The ANTAR domain-containing protein offers a nanobody a chemically mixed site. Leucines and a tryptophan form a nonpolar patch on its helices, acidic and basic side chains lie close by, and a proline-rich loop follows. A binder has to cover the nonpolar surface while accommodating charges of both signs.

Target sequence: MERASHDSGDAADRLRELQKEVEQLKEAVTSHAVVDQAIGMVVALGRITPEQGWTVLKEVSQHTNTKLRHVAELVLAWGGGTGEMPEEIRAELEKALGRCGPTQIPGTPQE

Starting nanobody: QVQLVESGGGLVQPGGSLRLSCAASGFILYERGVNWYRQVPGQGLEWVTSITIKGETDYADSVKGRFTVSRDNPKSTVSLQMNSLKPEDTGVYYCMALDFTYIILFHWGQGTQVTVSS

A model of the two together, with the target as the first chain:
């Protein structure tokens, strides 16, 4: 006698749900990595803190209604010399860098 | 050599006005966004306002409606008109030009003192 179809259906449903969750977690990990890379690039290029780099990217994302991962991809392409930023993204990045970037008192050497 | 110089600071009574200026030498200011910051002794740096390359402006909530930033590109200057000044506006005001073509580079001025006191 094969297993009751209800039992087989429950196991198949759970497997599909677990597979979906795994796919979602893998995507989340990848997205975080891209954002972290973009933060690191902005930190290095702008000599700002990682927290400020995060805030800059988040503000650009919010003000342009663009997914944070996509903002990060655009920043990485621009910083790596492989792409230009859309004007709307560049303008918002410029504004966010001014608002959120500087923490140093002017005249303090950054050697 | 790249330089930014702020001017126009001074002592003013509450409710008064001052106009600060930020002038560049050694580079072209109209190719850069400009930001103004202020610092009260013993406190951190506070962003005040920005003006982009294309002339778009933004203001901190604490100064909206009282301060106006503008640029005079032929003269390579940016100005900050400060009206209805309050004692809380007292501090050293700095301009910063943001170079954003190949790297992110902040060019700072030396600062100008603004004191609002009766």

Numbering runs sequentially along each chain and follows no antibody scheme. All structures here, and all gains, losses and ties in binding, are computed estimates rather than measurements.

At the start, the binder's CDR3 residues L98, F100, I103 and I104 cover the patch formed by target L45, W78, L93 and L97. In CDR2, K54, E56 and D58 form salt bridges with target E87, K95 and R99, respectively, while framework residues meet the target's loop. Each design is compared with the parent sequence, meaning the best so far. Substitutions always refer to the binder.

## Design 1: positions 53 and 100

With I53T/F100S, predicted binding stays put. In CDR3, F100 lies against target W78, R90, L93 and L97; serine gives up those contacts and hydrogen-bonds to target E94. CDR2 position 53 is marginal with either side chain. The new polar contact may offset the lost nonpolar ones, but the parent sequence stays.

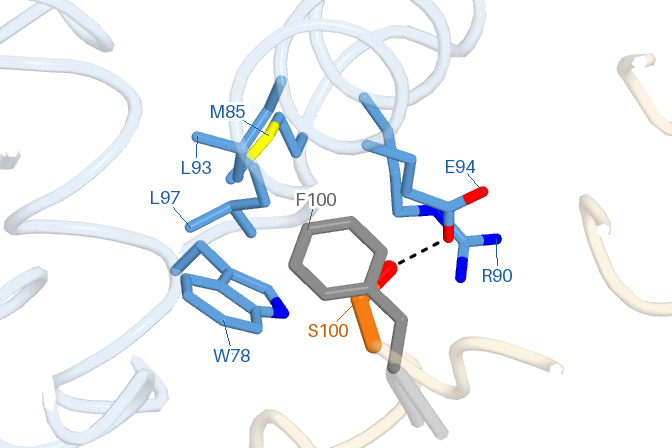
F100S near target W78, R90, L93, E94 and L97, with the old side chain gray, the new one orange and target residues blue. In every panel, a dashed line is a polar contact in that particular model; a bond that most other predictions lack is treated as absent in the text.

## Design 2: positions 35 and 58

With N35G/D58N, the binder is expected to bind less tightly. In the parent sequence, CDR1 residue N35 grazes target G98 and R99, and D58 pairs with that arginine. The substitutions remove one side chain and neutralize the other. No reliable bound structure emerges, so contacts cannot show which is responsible.

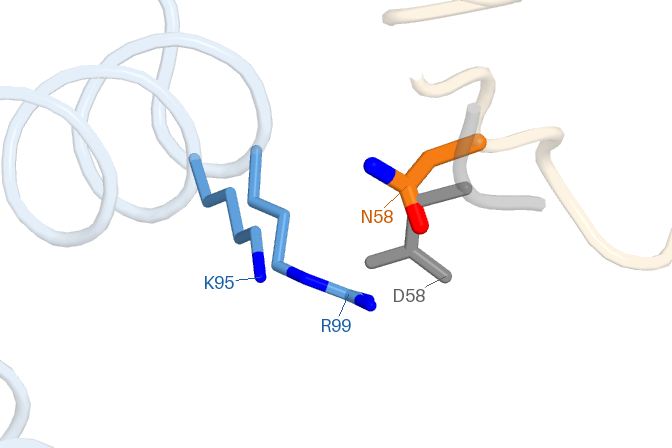
D58N with target K95 and R99.

## Design 3: position 58

The binder with D58E should bind about as avidly as the parent sequence. Glutamate keeps the salt bridge to target R99, and its longer chain also rests against the arginine. Either acid apparently reaches this flexible partner, and D58 stays.

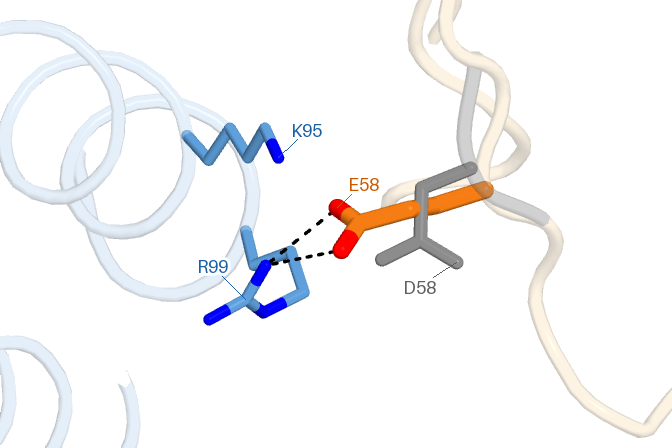
D58E beside target K95 and R99.

## Design 4: positions 33 and 54

G33L/K54A against the parent sequence is a predicted tie. In CDR1, the backbone hydrogen bond from G33 to target E94 gives way to leucine contacts with target E94 and K95. Alanine at 54 loses the salt bridge to target E87. Either that bridge is worth little or the leucine compensates, and neither substitution is kept.

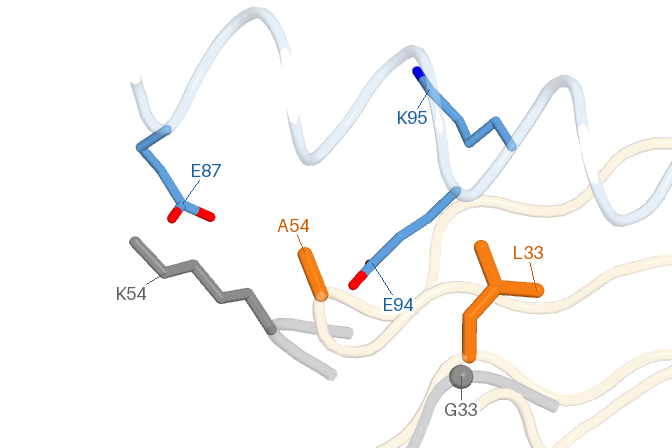
G33L and K54A with target E87, E94 and K95.

## Design 5: positions 35 and 54

Under N35L/K54M, the interface is predicted to weaken. Nonpolar side chains replace the asparagine near target G98 and the lysine paired with target E87, and the complex cannot be modelled with confidence. Since design 4 tolerates losing that lysine, suspicion falls on N35, whose replacement also features in design 2. Neither design isolates it.

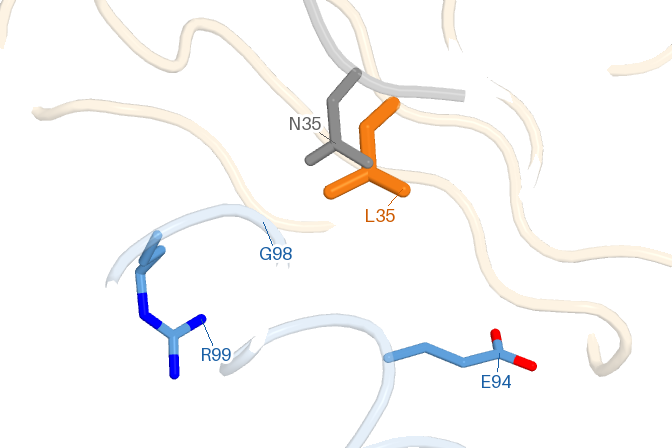
N35L near target E94, G98 and R99.

## Design 6: positions 103 and 106

With I103E/F106K, computed binding holds steady. Glutamate at 103 loses the isoleucine's contact with target L45 and only brushes target W78. At the end of CDR3, F106 lies against target G46, I48 and P102, whereas lysine hydrogen-bonds to the backbone of target G46 and C100. The framework also gains hydrogen bonds to the target's loop. These polar contacts plausibly balance the lost packing, and the parent sequence is unchanged.

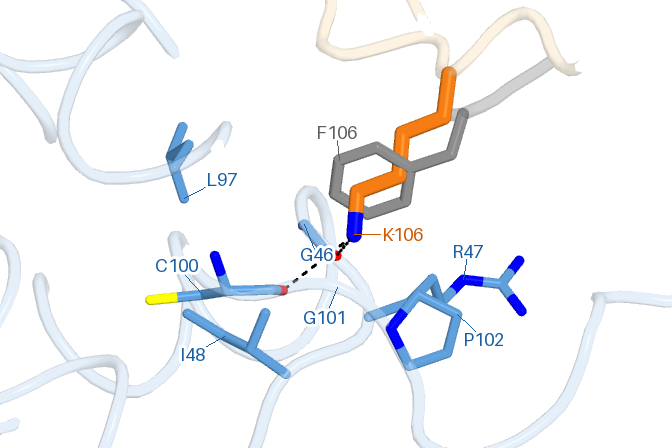
F106K among target G46, R47, I48, C100 and P102.

## Design 7: positions 99 and 100

With D99R/F100V, the binder is expected to bind more tightly. Valine keeps the contacts with target W78 and R90, gives up L93 and L97, and adds E94. The binder's backbone at 100 now hydrogen-bonds to target R90 and E94, suggesting that the smaller side chain lets CDR3 settle against the helix.

Binder D99 has no steady partner, and the arginine replacing it sits near target R90, a like-charge pairing that would ordinarily be unfavorable. The two effects cannot be separated, and both substitutions enter the parent sequence.

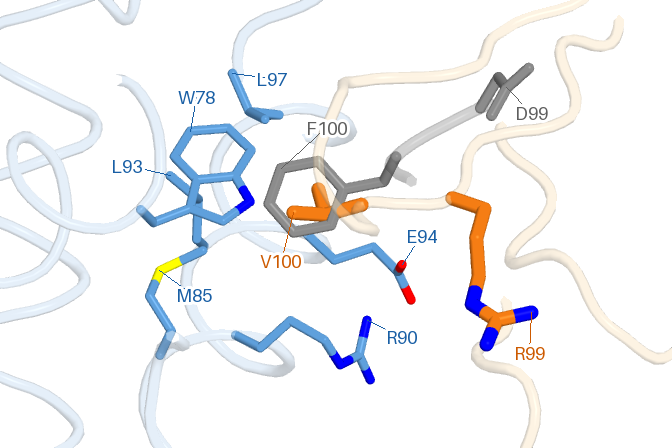
D99R/F100V with target W78, R90, L93, E94 and L97.

## Design 8: position 106

The binder with F106L should bind about as well as the parent sequence. F106 now leans on target R47, while the smaller leucine makes only glancing contact with target G46. The ring seems to contribute little, though it stays in place.

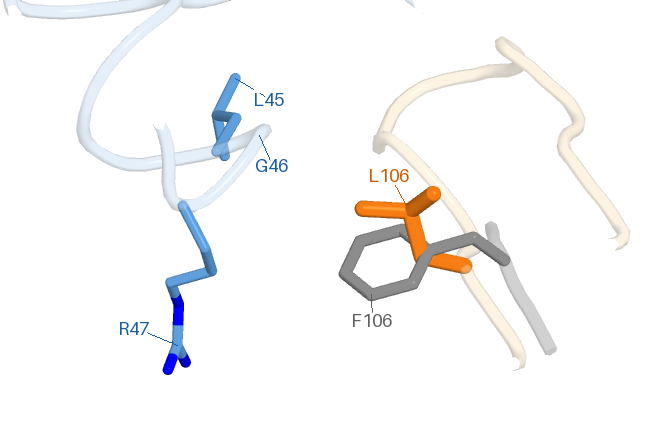
F106L beside target L45, G46 and R47.

## Design 9: position 101

Between T101G and the parent sequence, neither has a predicted advantage. This CDR3 residue hydrogen-bonds to target W78 through its backbone, and glycine does the same. That likely explains why the side chain is dispensable. T101 is retained.

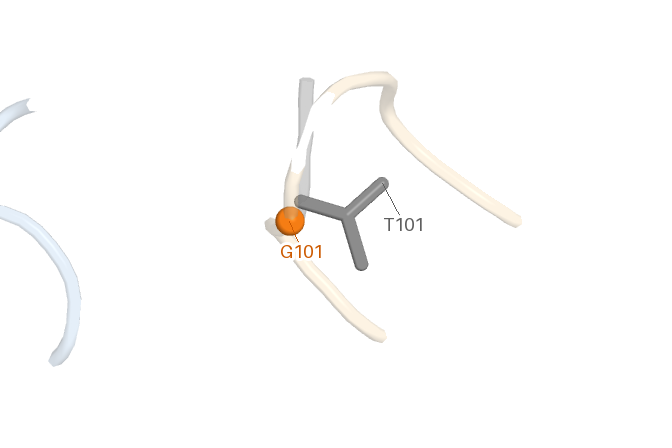
T101G, with no target residue close enough to be drawn.

## Design 10: position 33

Under G33N, the modelled interface becomes stronger. In the current parent sequence, G33 has no steady target contact. Asparagine reaches lightly toward target E94 and K95, and binder V100 gains contact with target L93. A neutral amide is compatible with both neighboring charges, but so faint a contact suggests that part of the benefit is indirect, perhaps through the seating of CDR3. G33N is carried forward.

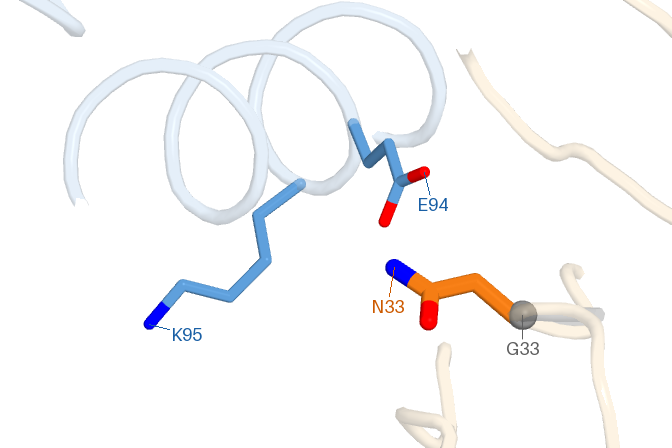
G33N beside target E94 and K95.

## Design 11: position 58

With D58G, predicted binding is essentially unchanged. Glycine loses the salt bridge to target R99, and a separate bridge in the parent sequence, from binder R99 to target E94, also disappears. Exposed ion pairs often add little because water solvates the separated charges well, which may apply here. This also points toward N35G as the liability in design 2. D58 remains.

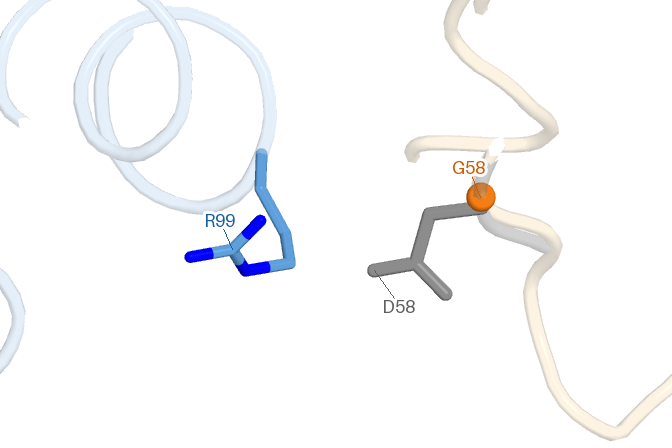
D58G with target R99.

## Design 12: positions 33 and 103

With N33G/I103F, the binder is expected to bind less tightly. Returning to glycine removes the light contact with target E94 and K95, and binder V100 loses target L93 again. Phenylalanine at 103 merely skims target W78, as isoleucine does. Undoing design 10 could account for the decline, although a cost from the ring cannot be excluded.

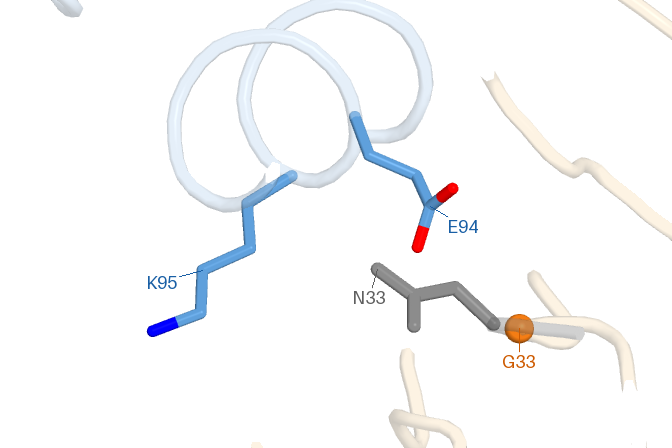
N33G near target E94 and K95.

## Design 13: positions 100 and 102

The binder with V100L/Y102I should bind far less avidly than the parent sequence. Leucine at 100 reaches target L97 and trades its packing against target R90 for a backbone hydrogen bond. Around it, binder L98 and I104 both lose target L97, and binder T101 loses its hydrogen bond to target W78. Position 102 only grazes that tryptophan with either side chain.

Leucine may displace its CDR3 neighbors, but size alone is a poor explanation, since the starting nanobody accommodates phenylalanine here. Y102I could instead be altering the loop's shape.

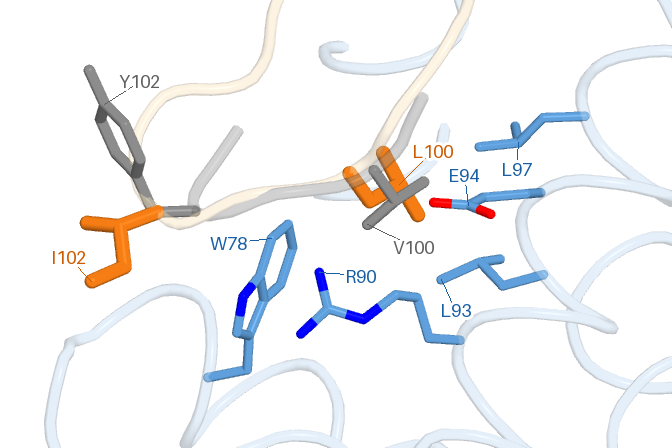
V100L/Y102I with target W78, R90, L93, E94 and L97.

## Design 14: positions 33 and 104

N33R/I104L against the parent sequence gives a large predicted advantage to the parent. Arginine at 33 forms a salt bridge with target E94 and presses against target K95, which loses its contacts with binder T52 and E56. Leucine at 104 keeps target L45 and L97 but loses W78, and binder V100 leaves target L93. A long cation may disturb the pairing around the target's lysine, and leucine's different branching may fit the patch less well. Either or both could cause the drop.

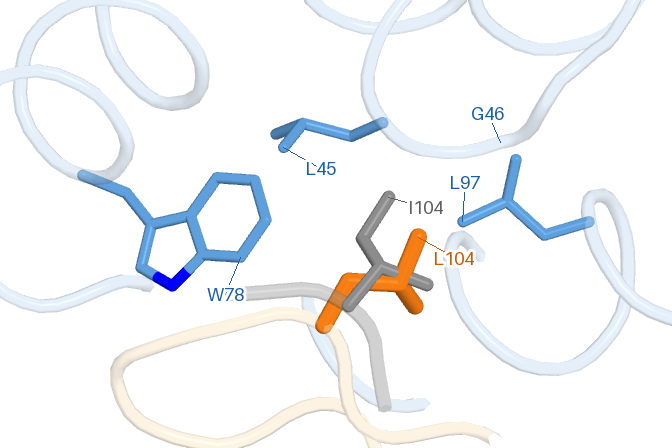
I104L among target L45, G46, W78 and L97.

## Design 15: positions 101 and 106

Under T101S/F106K, the predicted interface is neither stronger nor weaker. Serine preserves the backbone hydrogen bond to target W78. Lysine exchanges the ring's contact with target R47 for a hydrogen bond to the backbone of target G46, much as in design 6. Both positions appear permissive, and the parent sequence stands.

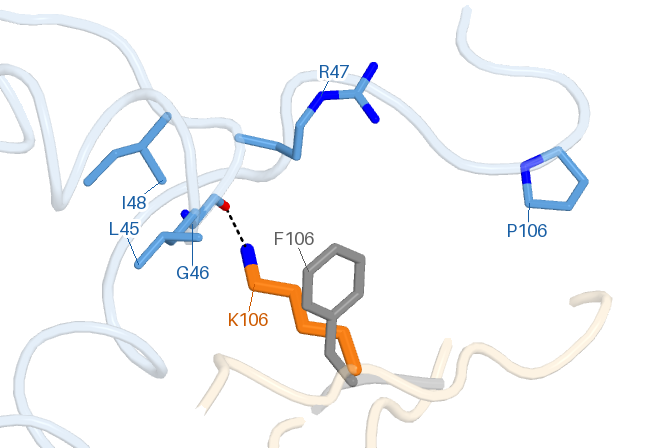
F106K near target L45, G46, R47 and I48.

## Design 16: positions 32 and 103

With R32F/I103T, predicted binding goes up. CDR1 position 32 has no steady target contact before or after. Threonine at 103 lightly touches target L45 as well as the W78 that isoleucine grazes. Binder R99 loses both its unfavorable proximity to target R90 and its salt bridge to target E94. Relief of repulsion or a change in loop shape may help, but the contacts do not clearly explain the gain. Both substitutions are carried forward.

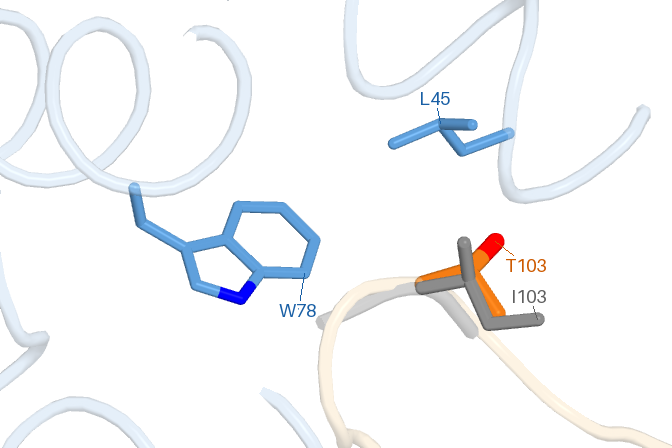
I103T beside target L45 and W78.

## Design 17: position 58

With D58Q, the binder is expected to bind about as tightly. Glutamine reduces the salt bridge with target R99 to a faint contact, and framework L45 loses touch with target T103. As with glycine, the charge at 58 appears optional. The parent sequence is kept.

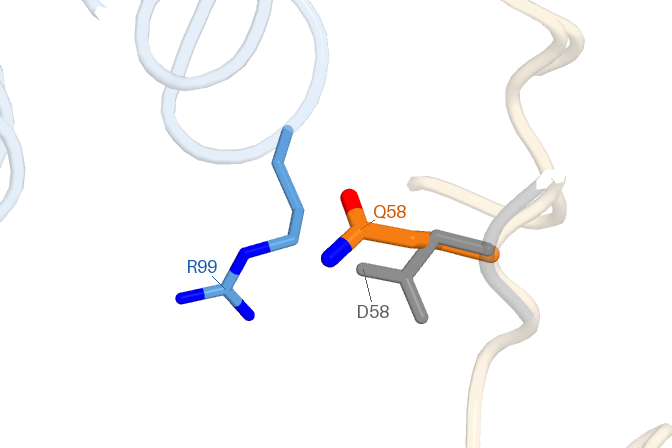
D58Q next to target R99.

## What the predictions favor

The best sequence is design 16, which carries R32F/G33N/D99R/F100V/I103T. It is predicted to bind far better than the starting nanobody, with a confidently modelled interface.

Final sequence: QVQLVESGGGLVQPGGSLRLSCAASGFILYEFNVNWYRQVPGQGLEWVTSITIKGETDYADSVKGRFTVSRDNPKSTVSLQMNSLKPEDTGVYYCMALRVTYTILFHWGQGTQVTVSS

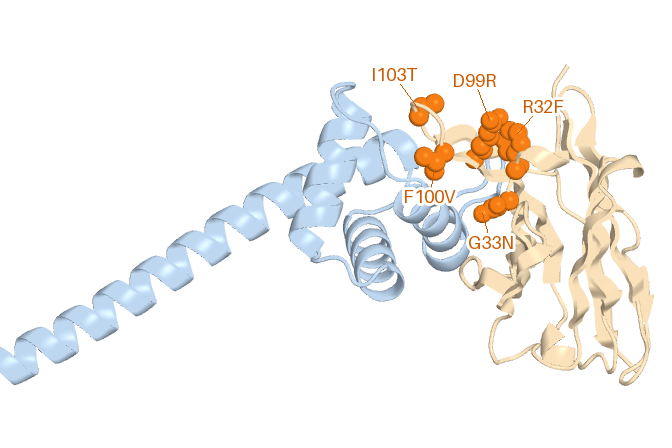
The whole final complex, with the target pale blue, the binder pale orange and side chains that differ from the start as orange spheres.

The predictions favor a CDR3 that covers the nonpolar patch and hydrogen-bonds through its backbone. Binder L98 rests on target E94 and L97, V100 on target W78, R90, L93 and E94, and I104 on target L45 and L97. The backbone at 100 and 101 engages target E94 and W78. Aliphatic side chains suit 98, 100 and 104, with β-branched ones favored at the latter two, although that evidence comes from paired substitutions.

In CDR1, the predictions favor asparagine at 33, the only gain traced to a single substitution, and keeping N35 against target G98. F32, R99 and T103 in the binder each arrive with a partner, so their separate value is unknown. Framework Y37, L45, W47, Y94 and W108 cover the target from G98 to P106, and binder T52 and E56 hold target K95; none of these is varied. Binder positions 58, 101 and 106 accept varied side chains with little predicted effect.

The substitutions to avoid are V100L/Y102I and N33R/I104L above all, followed by replacing N35 or returning to glycine at 33. An added salt bridge or a larger nonpolar side chain is no assurance of better predicted binding, particularly when CDR3 loses part of its hold on target W78, L93 or L97.